A binder for this site has to cover exposed aromatic and aliphatic side chains on a set of strands while accommodating the charged and polar groups in the loops around them. The target is a DUF3768 domain-containing protein from Pseudomonadota, and the binder is a nanobody. All structures and binding effects described here are inferred by computation, not observed.

Target sequence: MTAARIAELNDAARTSFIGCRVVITKGIAAMDDLDGLYAKVRAFNDFTDRNDPYGEHDLGSVEHEGQTVFWKFDYYDADLLMHSPDASDLAVTCRVLTIMLAEEY

Starting nanobody: QVQLQESGGGLVQAGGSLRLSCAASGSVSHNAMYTWYRQAPGKQREWVATMFREDFTAYASSVEGRFTLSRDNAKNTVYLQMNSLKPEDTAVYYCNLRQGLNQYWGQGTQVTVSS

Folding the sequences together gives this model.
Amino acid sequence: MTAARIAELNDAARTSFIGCRVVITKGIAAMDDLDGLYAKVRAFNDFTDRNDPYGEHDLGSVEHEGQTVFWKFDYYDADLLMHSPDASDLAVTCRVLTIMLAEEY
Amino acid sequence: QVQLQESGGGLVQAGGSLRLSCAASGSVSHNAMYTWYRQAPGKQREWVATMFREDFTAYASSVEGRFTLSRDNAKNTVYLQMNSLKPEDTAVYYCNLRQGLNQYWGQGTQVTVSS
């Protein structure tokens, strides 16, 4: 119920890059074809019960330029100070979509 | 808040296998990301492999095809199956867990591969 609502909001934000802040890491910024990478992240739909056991559609991976690229959502309060009190409620949540190389941290 | 315990290291003959474990206890989030690093004496720490979830993994080129990540979600444990081991795989292997803005490190487990 709440997970399905979170997945709906995450899917809408991932496919449009609207309703979230998109953050890319240094290794992603250095890639040759960022638009192609963004298209792959937006088109991702390979969720399964095993790789998405909570049903939130909150993370995944794509292959791009010979590298594995991870993407994930994090949910913050509106001021970006703390975790969101309710990830299913847009009024209290700032969604951050981070796109990163697997080896970056 | 989160504690990591590596295990499974040891001495093994070249060509052999070991399975490392990284067990996490405490408040592990749904999107925790597990990474193995290794550090040989006198060398910089190097990335080995990363696992977000079962299908979302990546490996350093030096280990791809020989090392395989898996996980047991009920135990909050990630495994690194290391096959076809070589002397250059000799290192202390560290597990790292990243969730939100926090990182956590294990104490490391020694892997020694004899020729």

Numbering is sequential along each chain, with no antibody scheme applied. Each round makes substitutions in the incumbent, the best nanobody so far.

## Round 1: positions 30 and 100

Histidine 30 to arginine in CDR1, with glycine 100 to methionine in CDR3, ranks better than the start. Arg30 still lies against target Tyr54 and adds a salt bridge to Glu56. Where glycine had no stable contact, the methionine reaches target Asp74, Tyr76 and His83. Charge pairing and extra buried surface may both contribute, and both substitutions are kept.

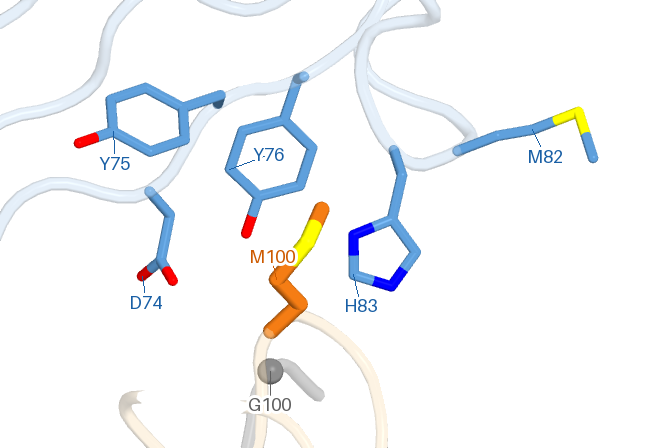
Glycine 100 to methionine near target Asp74, Tyr76 and His83, with the old residue gray, the new orange and the target blue. Only one of the repeated predictions is pictured each time, with dashes for its possible hydrogen bonds; the text follows the consensus of the predictions, so the two can differ.

## Round 2: positions 31, 53, 99 and 101

Asparagine 31 to threonine, arginine 53 to glycine, glutamine 99 to aspartate and leucine 101 to phenylalanine together score above the incumbent. Phe101 extends a contact with target Tyr76 to Leu81, Met82 and His83, a patch suited to a broad ring. Thr31 trades hydrogen bonds to the target's Phe73 backbone and Asp74 for contact with Leu59, while position 99 still has no lasting partner.

In CDR2, Gly53 gives up salt bridges to target Asp52 and Asp58, so packing gains or relief of crowding may outweigh lost polar bonds. All four carry forward.

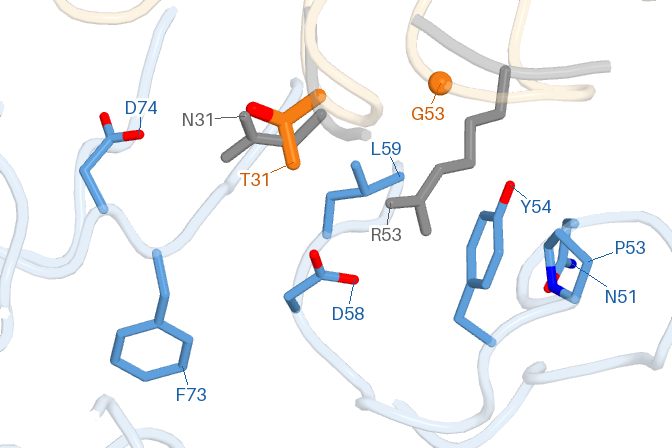
Asparagine 31 to threonine and arginine 53 to glycine, near target Asp58, Leu59 and Asp74.

## Round 3: positions 54 and 55

Glutamate 54 to asparagine with aspartate 55 to glycine ranks far lower, and the incumbent stays. The variant cannot be placed reliably on the target. In the incumbent, Glu54 touches target Pro53, while Asp55 meets Asn51 and pairs with Arg50. Removing two acids near that arginine may undermine CDR2's hold.

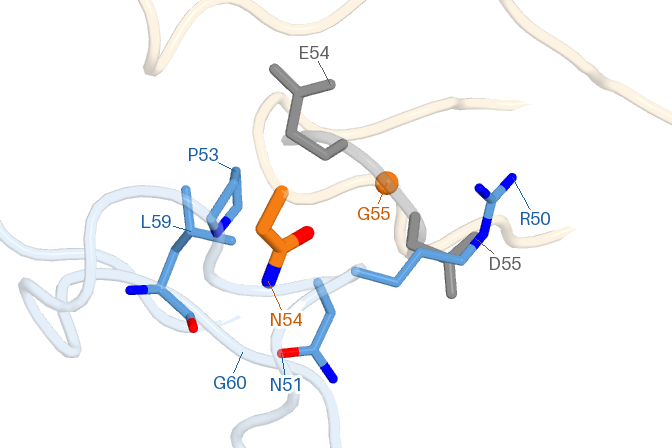
Glutamate 54 to asparagine and aspartate 55 to glycine, overlaid on the earlier pose near target Arg50, Asn51 and Pro53.

## Round 4: positions 53 and 54

Glycine 53 to tyrosine with glutamate 54 to asparagine is strongly disfavored by the calculation. Glycine only grazes target Leu59, whereas Tyr53 covers target Tyr54 and Leu59 and hydrogen-bonds to Asp58. Asn54 adds a bond to the target's Asn51 backbone. However, binder Thr31, Met33 and Tyr37 lose contacts with target Leu59, Phe70 and Tyr105, respectively. The local gains may come at the expense of the wider fit.

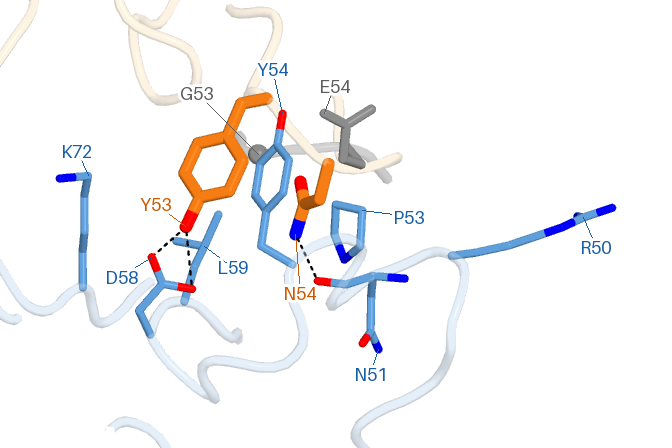
Glycine 53 to tyrosine and glutamate 54 to asparagine, beside target Asn51, Tyr54 and Asp58.

## Round 5: positions 53 and 58

Glycine 53 to tyrosine, now with alanine 58 to serine, scores far below the incumbent. Serine touches target Thr68 just as alanine does. Tyr53 again bonds to target Asp58, and binder Thr31 and Met33 lose the same contacts. The repetition points to the tyrosine's bulk, though it is not tested alone.

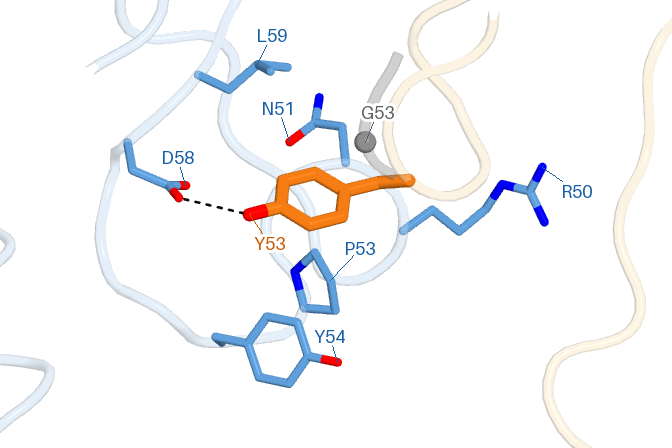
Glycine 53 to tyrosine among target Pro53, Tyr54, Asp58 and Leu59.

## Round 6: positions 33 and 52

Methionine 33 to threonine with phenylalanine 52 to leucine ranks higher, and both join the incumbent. Thr33 keeps target Tyr105 but releases target Phe70 and Met100. Leu52 holds target Leu59, Phe70 and Lys72, giving up Trp71 and Met100. Meanwhile, binder Thr31 gains a hydrogen bond to target Asp74. Smaller side chains may let the loops settle more comfortably, even while touching less.

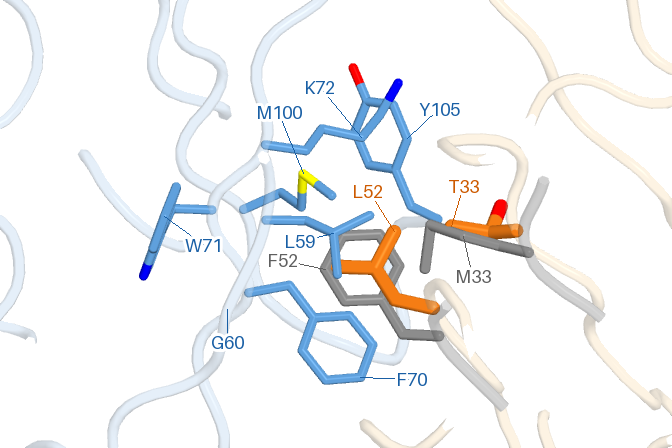
Methionine 33 to threonine and phenylalanine 52 to leucine, near target Leu59, Phe70 and Tyr105.

## Round 7: positions 52 and 54

With leucine 52 to phenylalanine and glutamate 54 to asparagine, the design ranks much worse. Phe52 now also reaches target Tyr105, and Asn54 adds target Tyr54, but the nanobody shifts. Its Arg30 loses both target Tyr54 and the Glu56 salt bridge, and its Thr31 leaves Leu59. That loosening of CDR1 plausibly explains the drop.

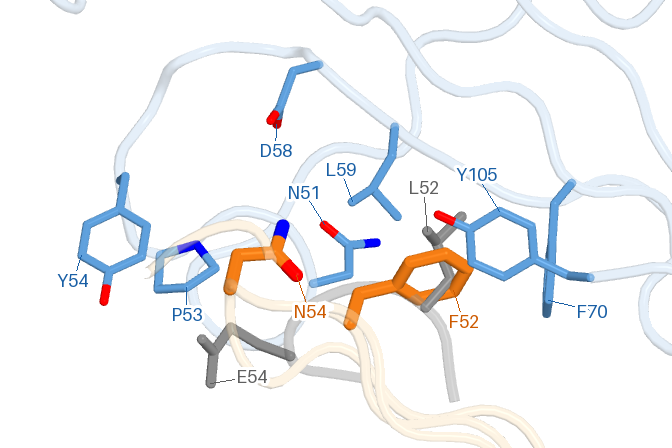
Leucine 52 to phenylalanine and glutamate 54 to asparagine, near target Tyr54, Phe70 and Tyr105.

## Round 8: positions 30, 52, 55 and 101

Arginine 30 to proline, leucine 52 to methionine, aspartate 55 to proline and phenylalanine 101 to tyrosine are expected to hurt greatly as a set. No dependable complex emerges. Proline cannot replace the salt bridge to target Glu56, and it may distort both loops it enters, but the causes cannot be separated.

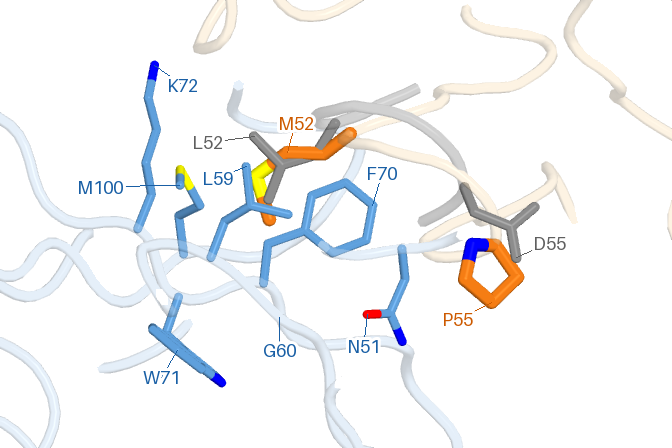
Leucine 52 to methionine and aspartate 55 to proline, with target Asn51, Leu59 and Phe70.

## Round 9: positions 30, 33, 35 and 57

Arginine 30 to tyrosine, threonine 33 to methionine, threonine 35 to isoleucine and threonine 57 to methionine score below the incumbent. Tyr30 replaces the salt bridge with hydrogen bonds to target Glu56 and Asp58, and Met33 regains target Phe70 and Met100. Ile35, lacking a hydroxyl, loses the bond to the target's Tyr105 backbone, while position 57 remains peripheral. The lost polar anchors may matter more than the added packing.

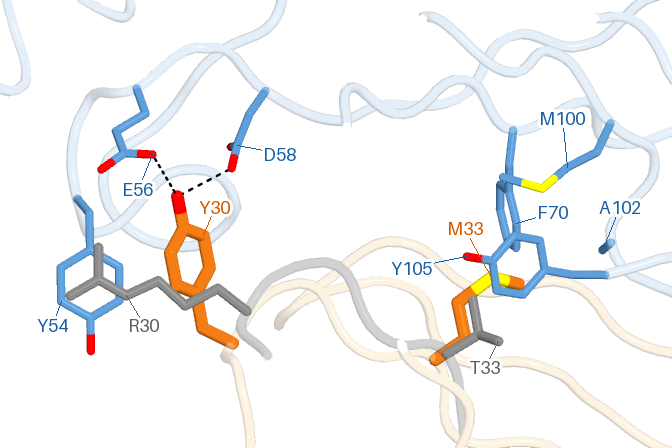
Arginine 30 to tyrosine and threonine 33 to methionine, near target Glu56, Asp58 and Phe70.

## Round 10: positions 30, 50, 55 and 100

Combining arginine 30 to phenylalanine, threonine 50 to tyrosine, aspartate 55 to lysine and methionine 100 to lysine ranks far lower, leaving the binding geometry uncertain. In the incumbent, Thr50 bonds to the target backbone at Ala102 and Tyr105, where tyrosine may not fit. Lys55 could also be repelled by target Arg50.

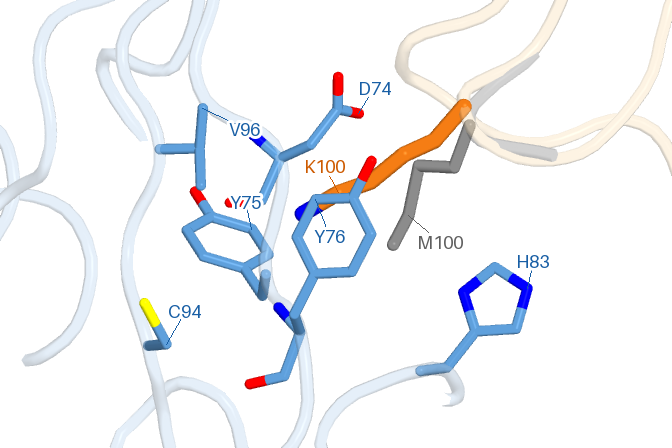
Methionine 100 to lysine, overlaid on the earlier pose near target Asp74, Tyr76 and His83.

## Round 11: positions 30, 52, 56 and 57

Arginine 30 to glutamine, leucine 52 to phenylalanine, phenylalanine 56 to tryptophan and threonine 57 to serine are heavily disfavored by the calculation, which finds no trustworthy placement. The incumbent's Phe56 nestles among target Phe44, Asn51, Leu59, Gly60 and Ser61. Tryptophan may overfill that space, and neutral Gln30 cannot form a salt bridge with target Glu56.

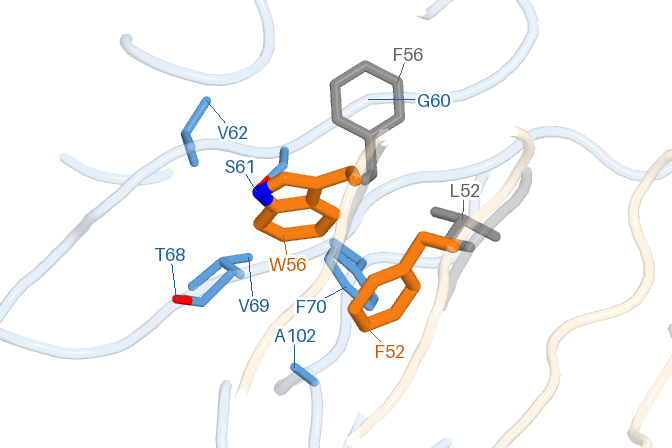
Phenylalanine 56 to tryptophan and leucine 52 to phenylalanine, overlaid on the earlier pose near target Gly60, Ser61 and Phe70.

## Round 12: positions 53 and 54

Glycine 53 to tyrosine and glutamate 54 to asparagine, applied this time to the round 6 incumbent, rank far worse. The bonds to target Asp58 and the Asn51 backbone reappear, but binder Thr31 loses target Leu59 and Asp74, and Thr35 loses its backbone partner. Smaller residues at binder positions 33 and 52 evidently do not rescue this pair.

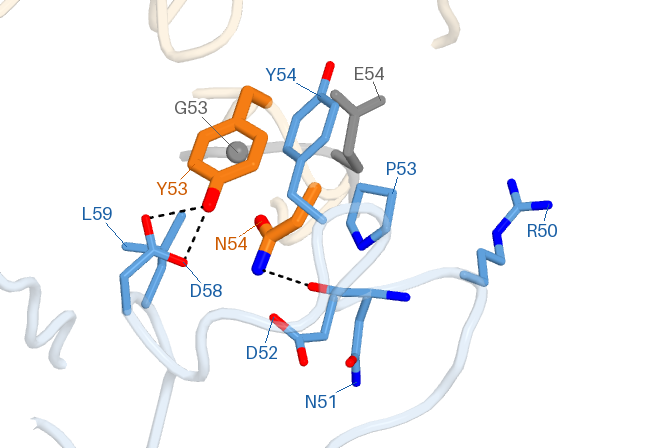
Glycine 53 to tyrosine and glutamate 54 to asparagine, near target Asn51, Asp58 and Leu59.

## Round 13: positions 53 and 58

On the same incumbent, glycine 53 to tyrosine with alanine 58 to serine scores far below it. Tyr53 spreads across target Asn51, Pro53, Tyr54 and Leu59, and Ser58 keeps target Thr68. Although binder Glu54 gains a salt bridge to target Arg50, Thr31 and Thr35 lose their contacts, again suggesting that bulk at 53 unseats CDR1.

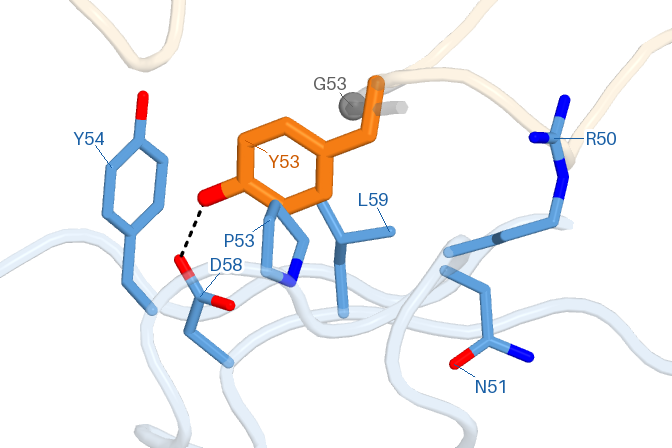
Glycine 53 to tyrosine beside target Asn51, Pro53, Tyr54 and Leu59.

## Round 14: positions 33, 54, 55 and 101

Threonine 33 to tyrosine, glutamate 54 to tyrosine, aspartate 55 to glutamine and phenylalanine 101 to tryptophan rank much lower. Tyr33 adds target Phe70, Lys72 and Met100, and positions 54 and 55 keep their neighbors. Trp101 bonds to target His83 but leaves Leu81, and Thr31 loses target Asp74. These mixed changes do not explain so large a drop, though removing both CDR2 acids may contribute.

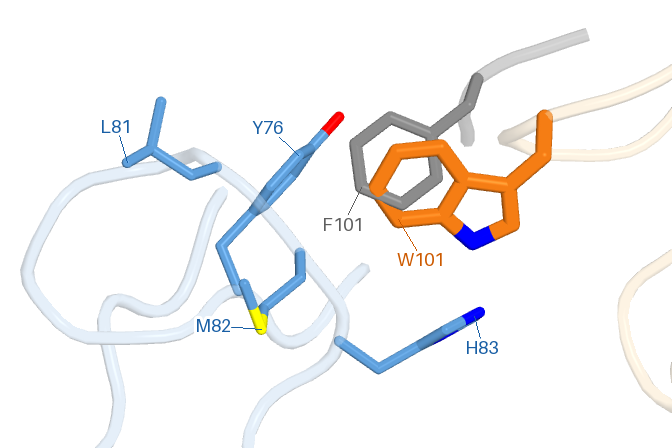
Phenylalanine 101 to tryptophan near target Tyr76, Leu81, Met82 and His83.

## Round 15: positions 31, 52, 98 and 101

Threonine 31 to aspartate, leucine 52 to glutamate, arginine 98 to glutamate and phenylalanine 101 to arginine are together expected to hurt severely. The variant has no reliable orientation. The original residues rest on target Leu59, Phe70, Tyr105 and the patch around Leu81. New charges there would probably have to shed water with little compensation.

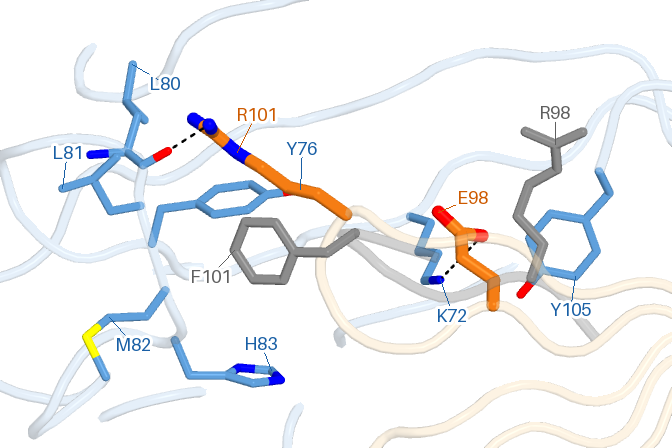
Phenylalanine 101 to arginine and arginine 98 to glutamate, with target Tyr76, Leu81 and Tyr105.

## Round 16: positions 52 and 53

Leucine 52 to tyrosine with glycine 53 to asparagine ranks far worse and yields no credible arrangement. In the incumbent, both positions adjoin target Leu59. Enlarging them together may crowd that spot or restrict a backbone shape that glycine allows.

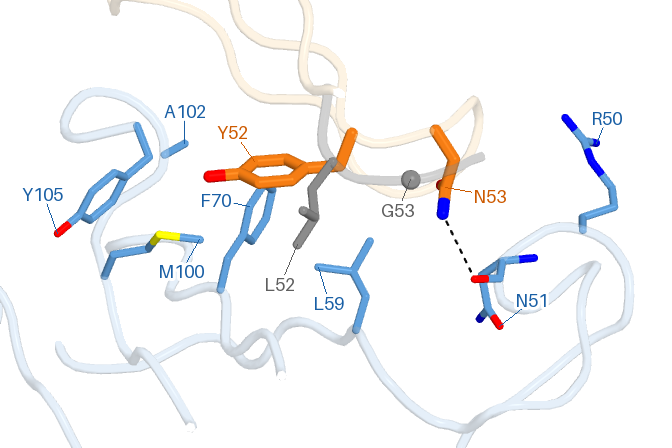
Leucine 52 to tyrosine and glycine 53 to asparagine, with target Asn51, Leu59 and Phe70.

## What the predictions favor

The round 6 incumbent is the best design overall. It carries the substitutions of rounds 1, 2 and 6, ranks far higher than the start and has a confidently predicted interface.

Final nanobody: QVQLQESGGGLVQAGGSLRLSCAASGSVSRTATYTWYRQAPGKQREWVATMLGEDFTAYASSVEGRFTLSRDNAKNTVYLQMNSLKPEDTAVYYCNLRDMFNQYWGQGTQVTVSS

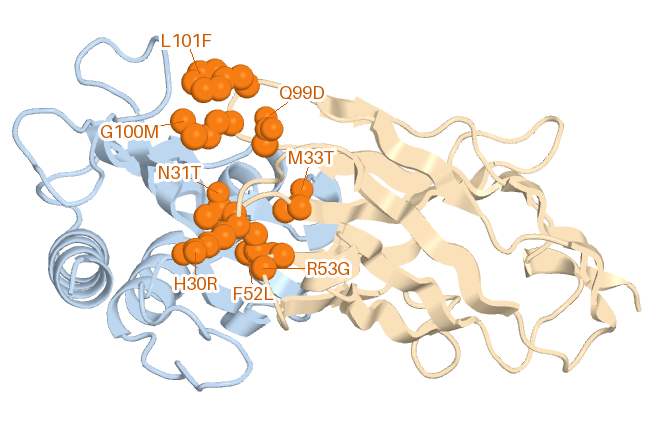
The final complex, with the target pale blue, the binder pale orange and side chains that differ from the start as orange spheres.

Because substitutions always come in groups, preferences at single positions are inferences. In CDR1, the predictions favor arginine at 30 to pair with target Glu56, a compact residue at 33, and threonines at 31 and 35 to hydrogen-bond to target Asp74 and the Tyr105 backbone.

In CDR2, they favor Thr50 against the target backbone, a medium-sized hydrophobe at 52 over target Leu59 and Phe70, glycine at 53, acids at 54 and 55 near target Arg50, and Phe56 beside target Phe44. Framework Trp47, never varied, covers target Ala102 and Glu103. In CDR3, Arg98 rests on target Tyr105, while nonpolar Met100 and Phe101 cover the target's Tyr76 and His83 patch.

The predictions argue against bulk at 53, removing the CDR2 acids, prolines in the contact loops and new charges on hydrophobic surfaces. Above all, they disfavor extra contacts in one loop that come at the cost of the fit of another.